A nanobody against Rpl7ae from Enterocytozoonidae

The starting design is a nanobody that sits against Rpl7ae from Enterocytozoonidae using CDR2, CDR3 and a face of its framework. Residues are numbered sequentially along each chain, not by an antibody scheme.

Target: MEQREILSEKKSAVLFKLIGEYHNSKNIKKGINETIKAIKDGSALCVVLANDSVPMCLTDSITLLCEQQGTSYVYVQSKDSLGKACKLPLDTISVAIVEKKNEDNTRLNKDFSEFL

Starting nanobody: DVQLVESGGGLVQPGGSLRLSCAASGRTISDYMTGWFRQAPGKEREFVVAILWDGSTLDAVSLEGRFTISRDNAKNTVYLQINSLRPEDTAVYYCASPDPERDYIGSNIEEGFYWGQGTLVTVSS

Predicted structure:
Amino acid sequence: MEQREILSEKKSAVLFKLIGEYHNSKNIKKGINETIKAIKDGSALCVVLANDSVPMCLTDSITLLCEQQGTSYVYVQSKDSLGKACKLPLDTISVAIVEKKNEDNTRLNKDFSEFL
Amino acid sequence: DVQLVESGGGLVQPGGSLRLSCAASGRTISDYMTGWFRQAPGKEREFVVAILWDGSTLDAVSLEGRFTISRDNAKNTVYLQINSLRPEDTAVYYCASPDPERDYIGSNIEEGFYWGQGTLVTVSS
Repeated sequence: MEQREILSEKKSAVLFKLIGEYHNSKNIKKGINETIKAIKDGSALCVVLANDSVPMCLTDSITLLCEQQGTSYVYVQSKDSLGKACKLPLDTISVAIVEKKNEDNTRLNKDFSEFL
Repeated sequence: DVQLVESGGGLVQPGGSLRLSCAASGRTISDYMTGWFRQAPGKEREFVVAILWDGSTLDAVSLEGRFTISRDNAKNTVYLQINSLRPEDTAVYYCASPDPERDYIGSNIEEGFYWGQGTLVTVSS
């Protein structure tokens, strides 16, 4: 039986704070479609997935793509918490942390590297 | 508005083959990802295979290459070819496509996908 490795509550809280900052600087893409696009175009540094999607298999196409492209991904416990971190009024099951083309991403890359 | 309609299900013997169709209306299917999912009785829905807008495919590793997705743009239709059918392939098969016009608000799985009604595949001797 394969099981997903879910980020600890402590690491999730740190990640959610970073996501809030990245929302403000427009360094995230929200939702399955935008996440897939970010992976395909190479801008996704990391993908954050909720472990409680219904059906649970909705994130499987994303993780398969991440594995093919060499993009990092992590699971958090709750789509509700992830949505709140992104300042969304509704749940979300996927968010991509992205670099902006032709812009300075040094702080973003440093912050995320220290998180890992 | 956007509708996906599955067809082609039926009763087949183990070792047989079926081709399922997912006919789309209200959008150009080649501009979007389309995926096939299935739900066996008493089980959760599971991902089978998807085709992306660029024609590349994503296959669930556990299906051992028995499932092949393809797309006919002229008919606005996605197909699922299922070969070497086994009793455990018995399920309702659904096609689904995300709604790229929904922003972050529409990213919830209950709101973020168009789903067909499903087509039943039964594999029994």

CDR2 lies against the target's helical residues Ile36, Lys37, Lys40, Ser61 and Leu65. The framework covers the stretch from target Pro55 to Leu64, while CDR3 reaches target Ile32, Pro55, Leu58 and the loop carrying Leu88 and Leu90. None of these nanobodies has been made or assayed, so all structures and binding effects are computed predictions. Mutations are always in the binder, and each trial is compared with the parent sequence, the best design up to that point.

The first trial makes Pro100→Val and Ile105→Tyr in CDR3, where the proline grazes target Asn33 and the isoleucine rests on target Leu90. Predicted binding is about unchanged, and the parent stays. Neither new residue holds a steady target contact, which suggests the old contacts contribute little.

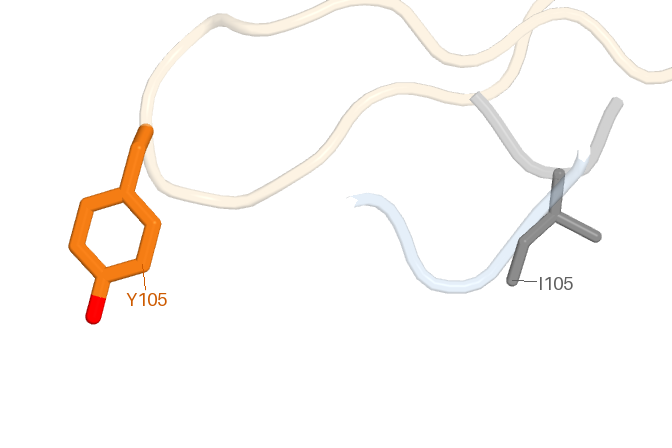
Ile105→Tyr, with the old binder laid onto the new pose and no target residue near enough to draw; close-ups show old side chains in gray, new ones in orange and target residues in blue. Here and below, any dashes link polar atoms that lie close in one sampled model; the text goes by what most predictions agree on, which may be fewer bonds.

Trial 2 pairs Asp54→Glu, at a CDR2 salt bridge to target Lys40, with Phe113→Ile, whose CDR3 ring lies against target Ile32 and Leu58. The variant is a comparable predicted binder and is not kept. Glu54 preserves the bridge, while Ile113 reaches only target Leu58. Both changes could be harmless, or they could offset each other.

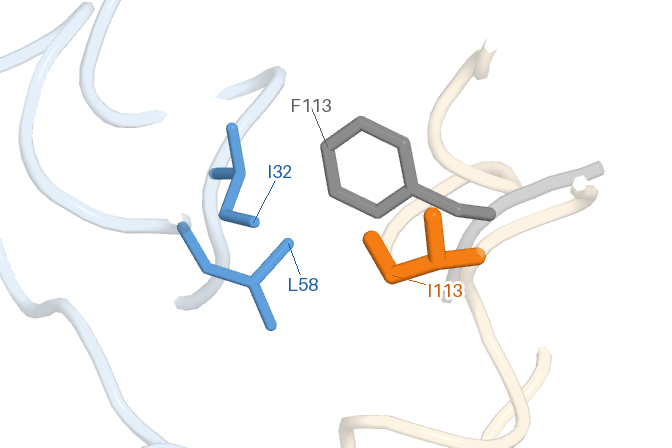
Phe113→Ile beside target Ile32 and Leu58.

Leu58→Ser and Tyr104→Thr make up trial 3. The binder's Leu58, in CDR2, touches target Ser61 and Leu65, and its Tyr104, in CDR3, touches target Lys30 and Leu88. The result is a far poorer predicted binder that cannot be placed reliably. Shrinking both side chains may remove too much buried surface, though either could be responsible.

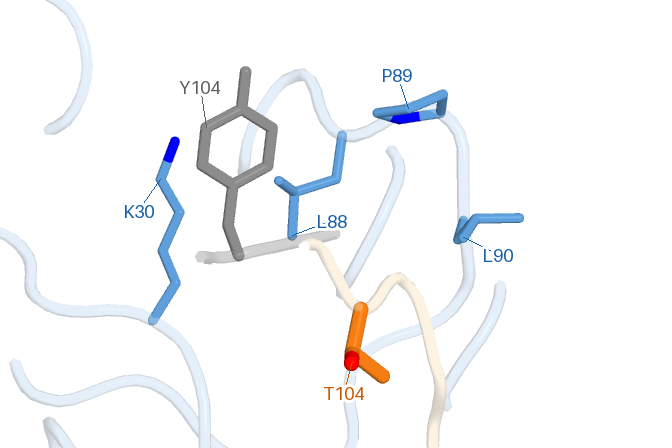
Tyr104→Thr, laid onto the parent's pose, near target Lys30, Leu88, Pro89 and Leu90.

Trial 4 combines Pro100→Ser, at the light contact with target Asn33, and Ile109→Trp, at a CDR3 residue seated on target Pro55 and Leu58. This is a poorer predicted binder, and its position is uncertain. Tryptophan may be too bulky for that patch, or serine may loosen the loop.

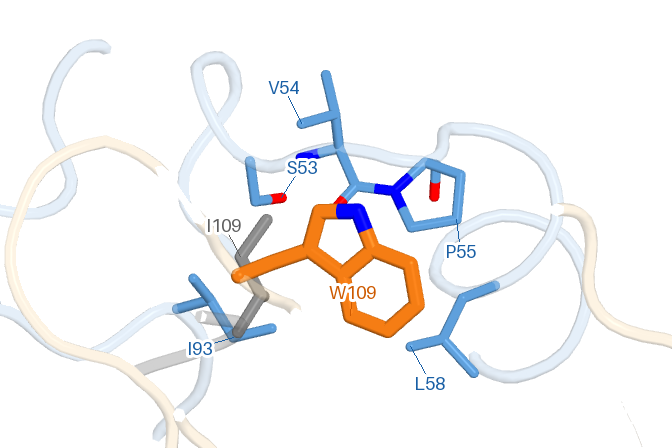
Ile109→Trp near target Val54, Pro55, Leu58 and Ile93.

In trial 5, Pro100→Ser comes with Phe113→Leu, replacing the ring against target Ile32 and Leu58. A far poorer predicted binder results, with no dependable placement. Valine at 100 and isoleucine at 113 were tolerated earlier, so neither the proline nor the ring seems essential. Suspicion falls on the serine shared with trial 4, but it is never tried alone.

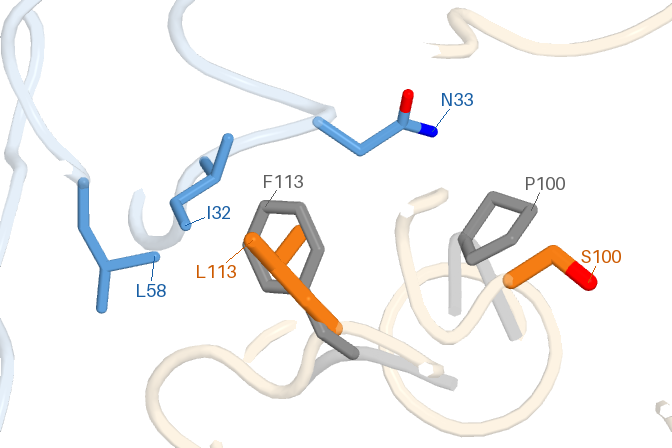
Phe113→Leu and Pro100→Ser with target Ile32, Asn33 and Leu58.

Trial 6 makes Asp103→Glu and Tyr104→Gly in CDR3. The aspartate has no steady partner, and the tyrosine leans on target Lys30 and Leu88. The variant is a better predicted binder and becomes the parent sequence. The pose shifts: Glu103 brushes target Lys30 through Asn33, Gly104 skims target Leu88, and binder Asp59 gains a backbone hydrogen bond to target Ser61. Longer reach at 103 and less bulk at 104 may together let the nanobody settle differently.

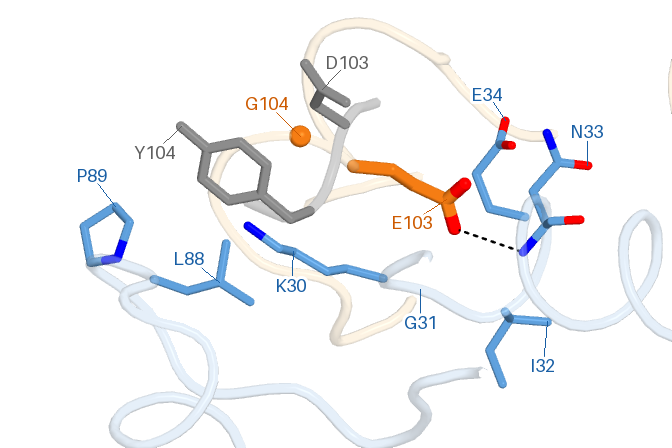
Asp103→Glu and Tyr104→Gly with target Lys30 through Glu34, Leu88 and Pro89.

Trial 7 brings Pro98→Asn and Ile109→Leu, both in CDR3. The proline meets target Asn33, and the isoleucine now nestles among target Ile32, Pro55, Leu58 and Ile93. The pair gives a poorer predicted binder. Asn98 still meets target Asn33, but Leu109 retains only target Pro55. Isoleucine's branching may fit this hydrophobic patch better, although losing the rigid proline could also matter.

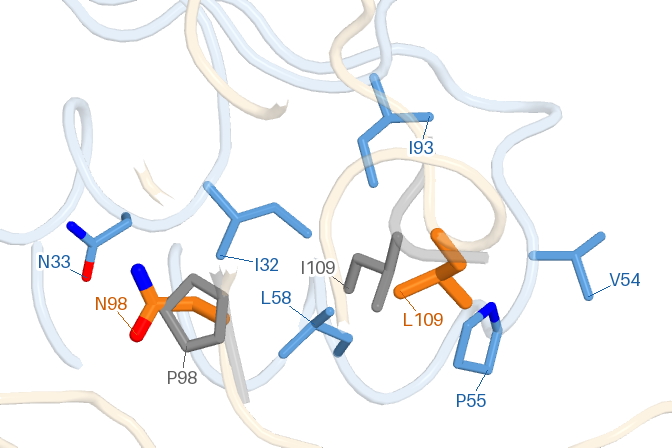
Ile109→Leu and Pro98→Asn with target Ile32, Asn33, Pro55, Leu58 and Ile93.

Gly104→Ala, in trial 8, adds a methyl group where the glycine skims target Leu88. As a predicted binder it is much the same, so glycine stays. Alanine makes the same faint contact, suggesting that glycine's special flexibility is not needed here.

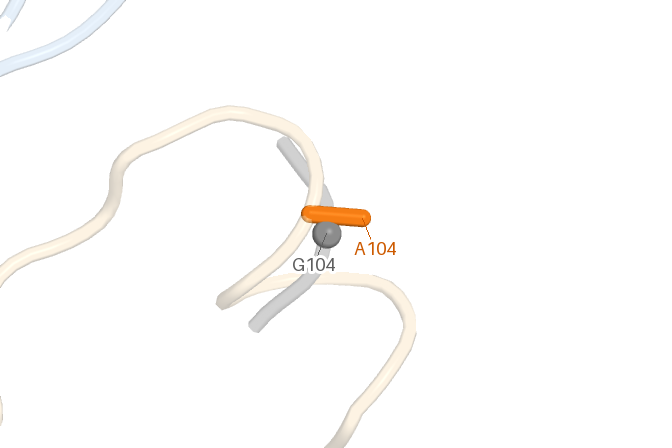
Gly104→Ala, with no target residue close enough to draw.

Trial 9 makes Asp54→Glu alone, at the salt bridge to target Lys40. This time the variant is a better predicted binder, and it is carried forward. The bridge persists, and binder Glu103 gains a hydrogen bond to the backbone of target Asn33. The longer acid may reach the lysine more comfortably. Trial 2 had a different parent and a second mutation, either of which could have hidden the benefit.

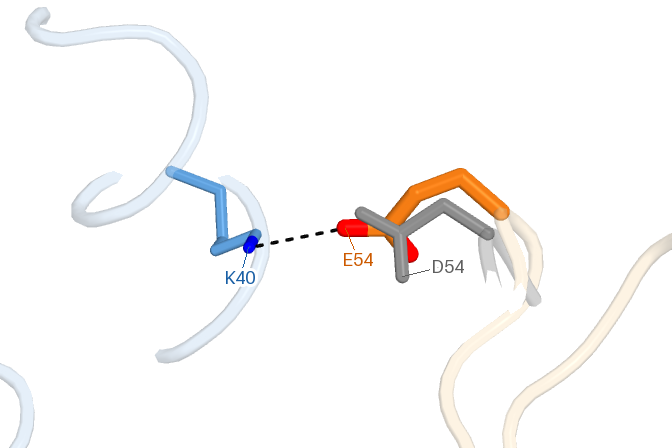
Asp54→Glu beside target Lys40.

Trial 10 is Trp53→Gln, at the CDR2 ring spanning target Ile36 and Lys37. It yields a far poorer predicted binder whose pose is unresolved. A broad indole can cover both an isoleucine and the hydrocarbon stem of a lysine, which a slim, polar glutamine probably cannot.

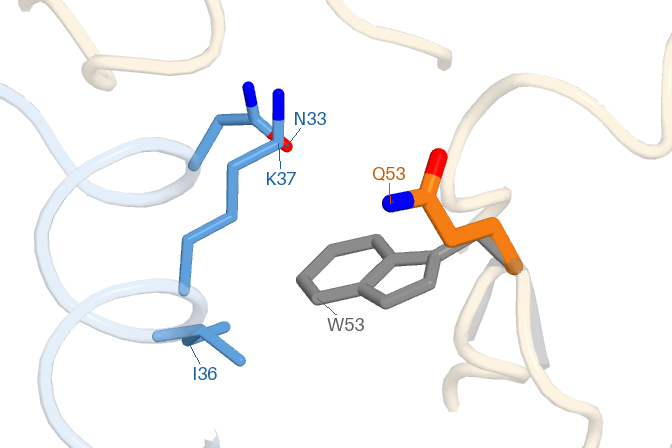
Trp53→Gln, laid onto the parent's pose, near target Asn33, Ile36 and Lys37.

In trial 11, Asp59→Leu alters the CDR2 residue whose backbone bonds to target Ser61, and Gly104→Asp alters the slight contact with target Leu88. The variant is a poorer predicted binder. The Ser61 bond survives and Asp104 grazes target Leu88 and Pro89, but framework Glu44 and Arg45 lose contacts with target Pro55 and Met56, including a backbone hydrogen bond. A charge beside nonpolar residues may be unwelcome, though the local contacts do not explain the framework losses.

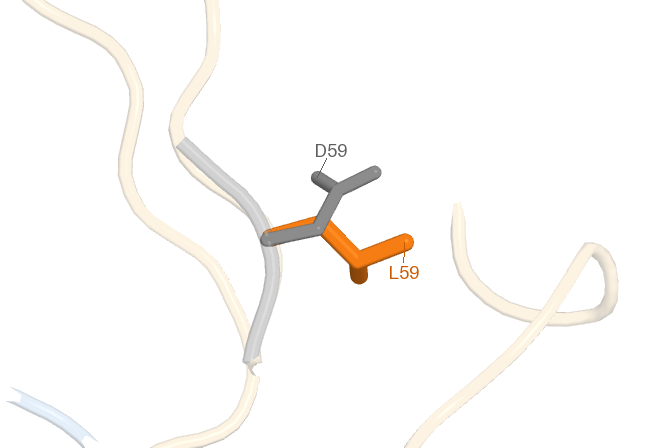
Asp59→Leu, with no target residue close enough to draw.

Trial 12 makes Gly106→Tyr and Asn108→Asp in CDR3. The glycine lightly touches target Leu88, Leu90 and Asp91, and the asparagine hydrogen-bonds to that Asp91. Together they make a better predicted binder, the new parent sequence. Tyr106 lies against target Pro89 and Leu90, Asp108 trades the hydrogen bond for contact with Leu90, and binder Ser107 meets target Leu88. Binder Glu103 adds another hydrogen bond to target Asn33, despite nearing the like-charged target Glu34. Fuller coverage of the nonpolar loop is a plausible reason, with credit belonging to the pair.

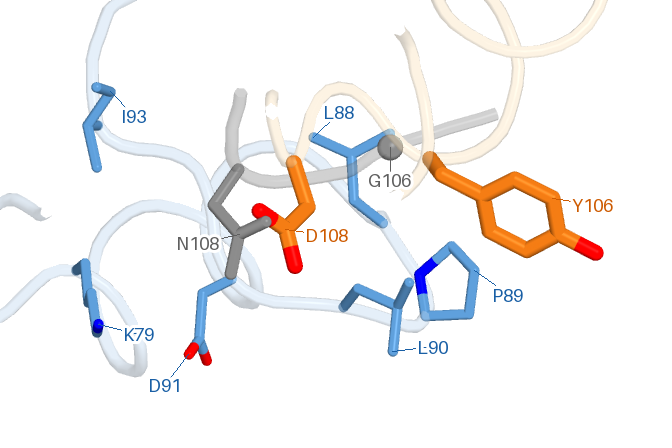
Gly106→Tyr and Asn108→Asp with target Leu88, Pro89, Leu90 and Asp91.

Leu52→Arg, in trial 13, changes a CDR2 residue tucked against target Ile36 and Lys40. This variant is a far poorer predicted binder and finds no trustworthy pose. Arginine probably spoils a hydrophobic fit, and it would bring positive charge close to the lysine.

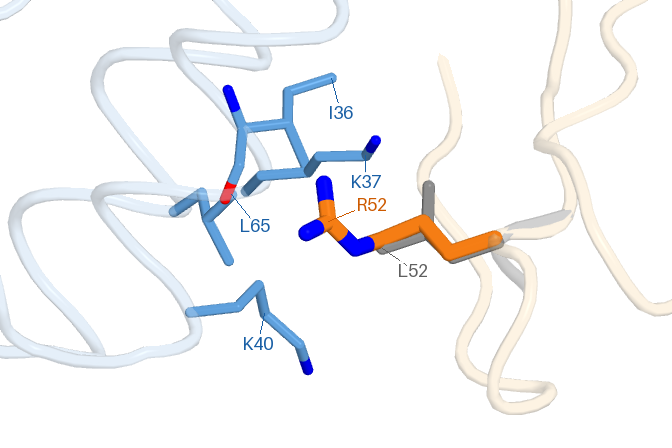
Leu52→Arg, laid onto the parent's pose, near target Ile36, Lys37, Lys40 and Leu65.

Trial 14 applies Glu54→Asp and Glu103→Asp, at the bridge to target Lys40 and the hydrogen bonds to target Asn33. The outcome is a far poorer predicted binder. Asp54 still forms its bridge, but Asp103 keeps only the bond to the Asn33 backbone and remains near target Glu34. Binder Tyr106 loses target Pro89, and binder Ser107 loses target Leu88. Since the charges are unchanged, reach probably matters, in agreement with trials 6 and 9.

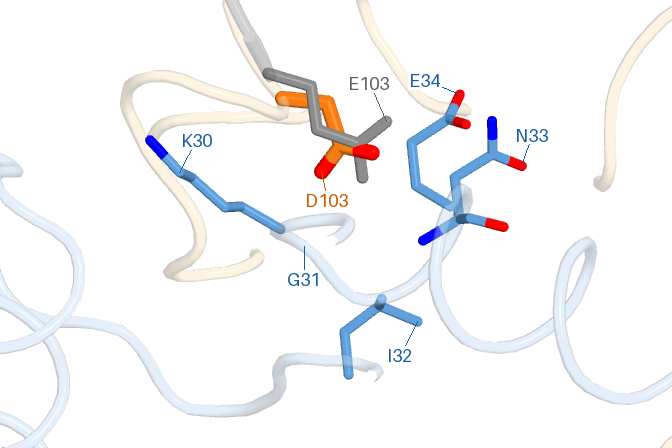
Glu103→Asp beside target Lys30 through Glu34.

Trial 15 is Ser56→Val, at a CDR2 serine hydrogen-bonded to target Lys40. The change makes a far poorer predicted binder, with no clear placement. Valine lacks the hydroxyl, so it likely deprives the lysine of a partner and may crowd it too.

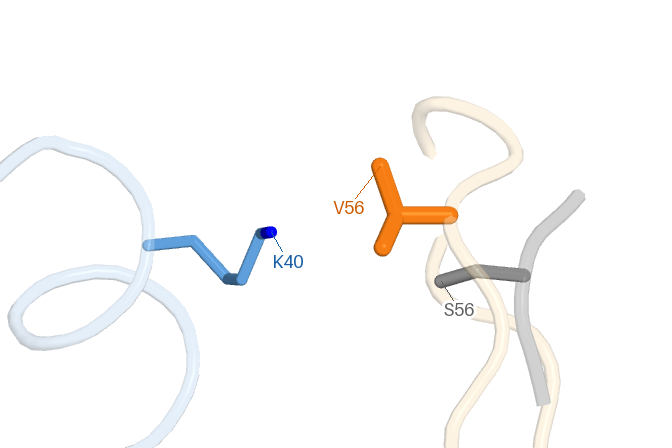
Ser56→Val beside target Lys40.

Trial 16 makes Leu52→Glu, again at the contact with target Ile36 and Lys40. It too is a far poorer predicted binder that cannot be positioned with confidence. An acid might have paired with the lysine, but with both charges faring badly, the likelier need is nonpolar packing against the isoleucine.

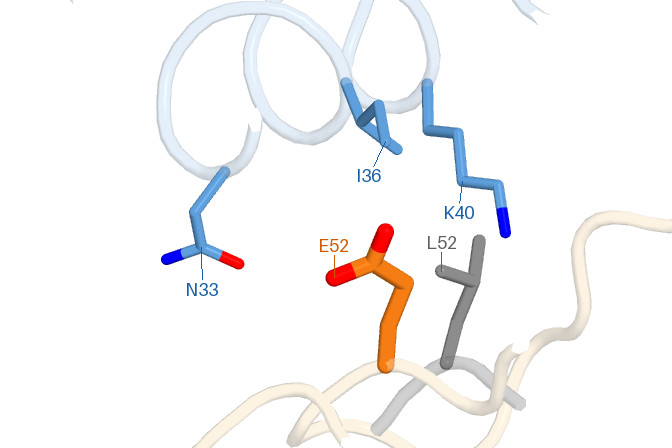
Leu52→Glu near target Asn33, Ile36 and Lys40.

In trial 17, Pro98→Glu replaces the proline against target Asn33, and Ile105→Leu replaces a residue brushing target Leu88 and Pro89. The variant is a far poorer predicted binder, without a reliable pose. Position 105 tolerated tyrosine in an earlier parent, whereas both variants lacking Pro98 lost ground. The proline may therefore shape CDR3, though no trial isolates it.

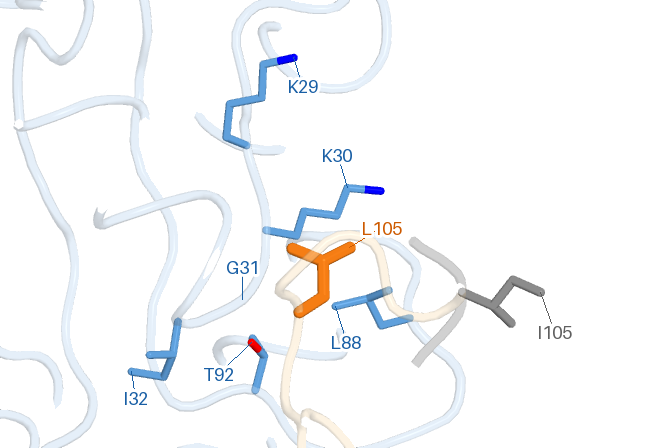
Ile105→Leu, laid onto the parent's pose, near target Lys30, Ile32, Leu88 and Thr92.

The best design comes from trial 12 and carries Asp54→Glu, Asp103→Glu, Tyr104→Gly, Gly106→Tyr and Asn108→Asp. It is a far better predicted binder than the start, and its interface is modelled with confidence.

Final nanobody: DVQLVESGGGLVQPGGSLRLSCAASGRTISDYMTGWFRQAPGKEREFVVAILWEGSTLDAVSLEGRFTISRDNAKNTVYLQINSLRPEDTAVYYCASPDPEREGIYSDIEEGFYWGQGTLVTVSS

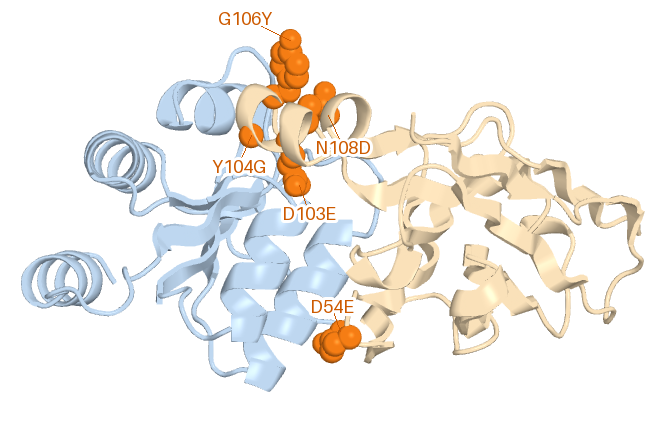
The final complex, with the target pale blue, the binder pale orange and side chains that differ from the start as orange spheres.

The predictions favor a binder that covers target Ile36 and Lys37 with nonpolar Leu52 and aromatic Trp53, and meets target Lys40 with a long acid at 54 and a hydroxyl at 56. The framework lies along target Pro55 to Ser61, with binder Arg45 and Phe47 making backbone hydrogen bonds to target Met56. In CDR3, the evidence comes mostly from paired mutations. It favors Pro98 and Glu103 against target Asn33, a small uncharged residue at 104, Tyr106 with Asp108 over target Pro89 and Leu90, and Ile109 on target Pro55. The clearest things to avoid are a charge at binder position 52, loss of the ring at 53, loss of the hydroxyl at 56, and shortening the acids at 54 and 103 together.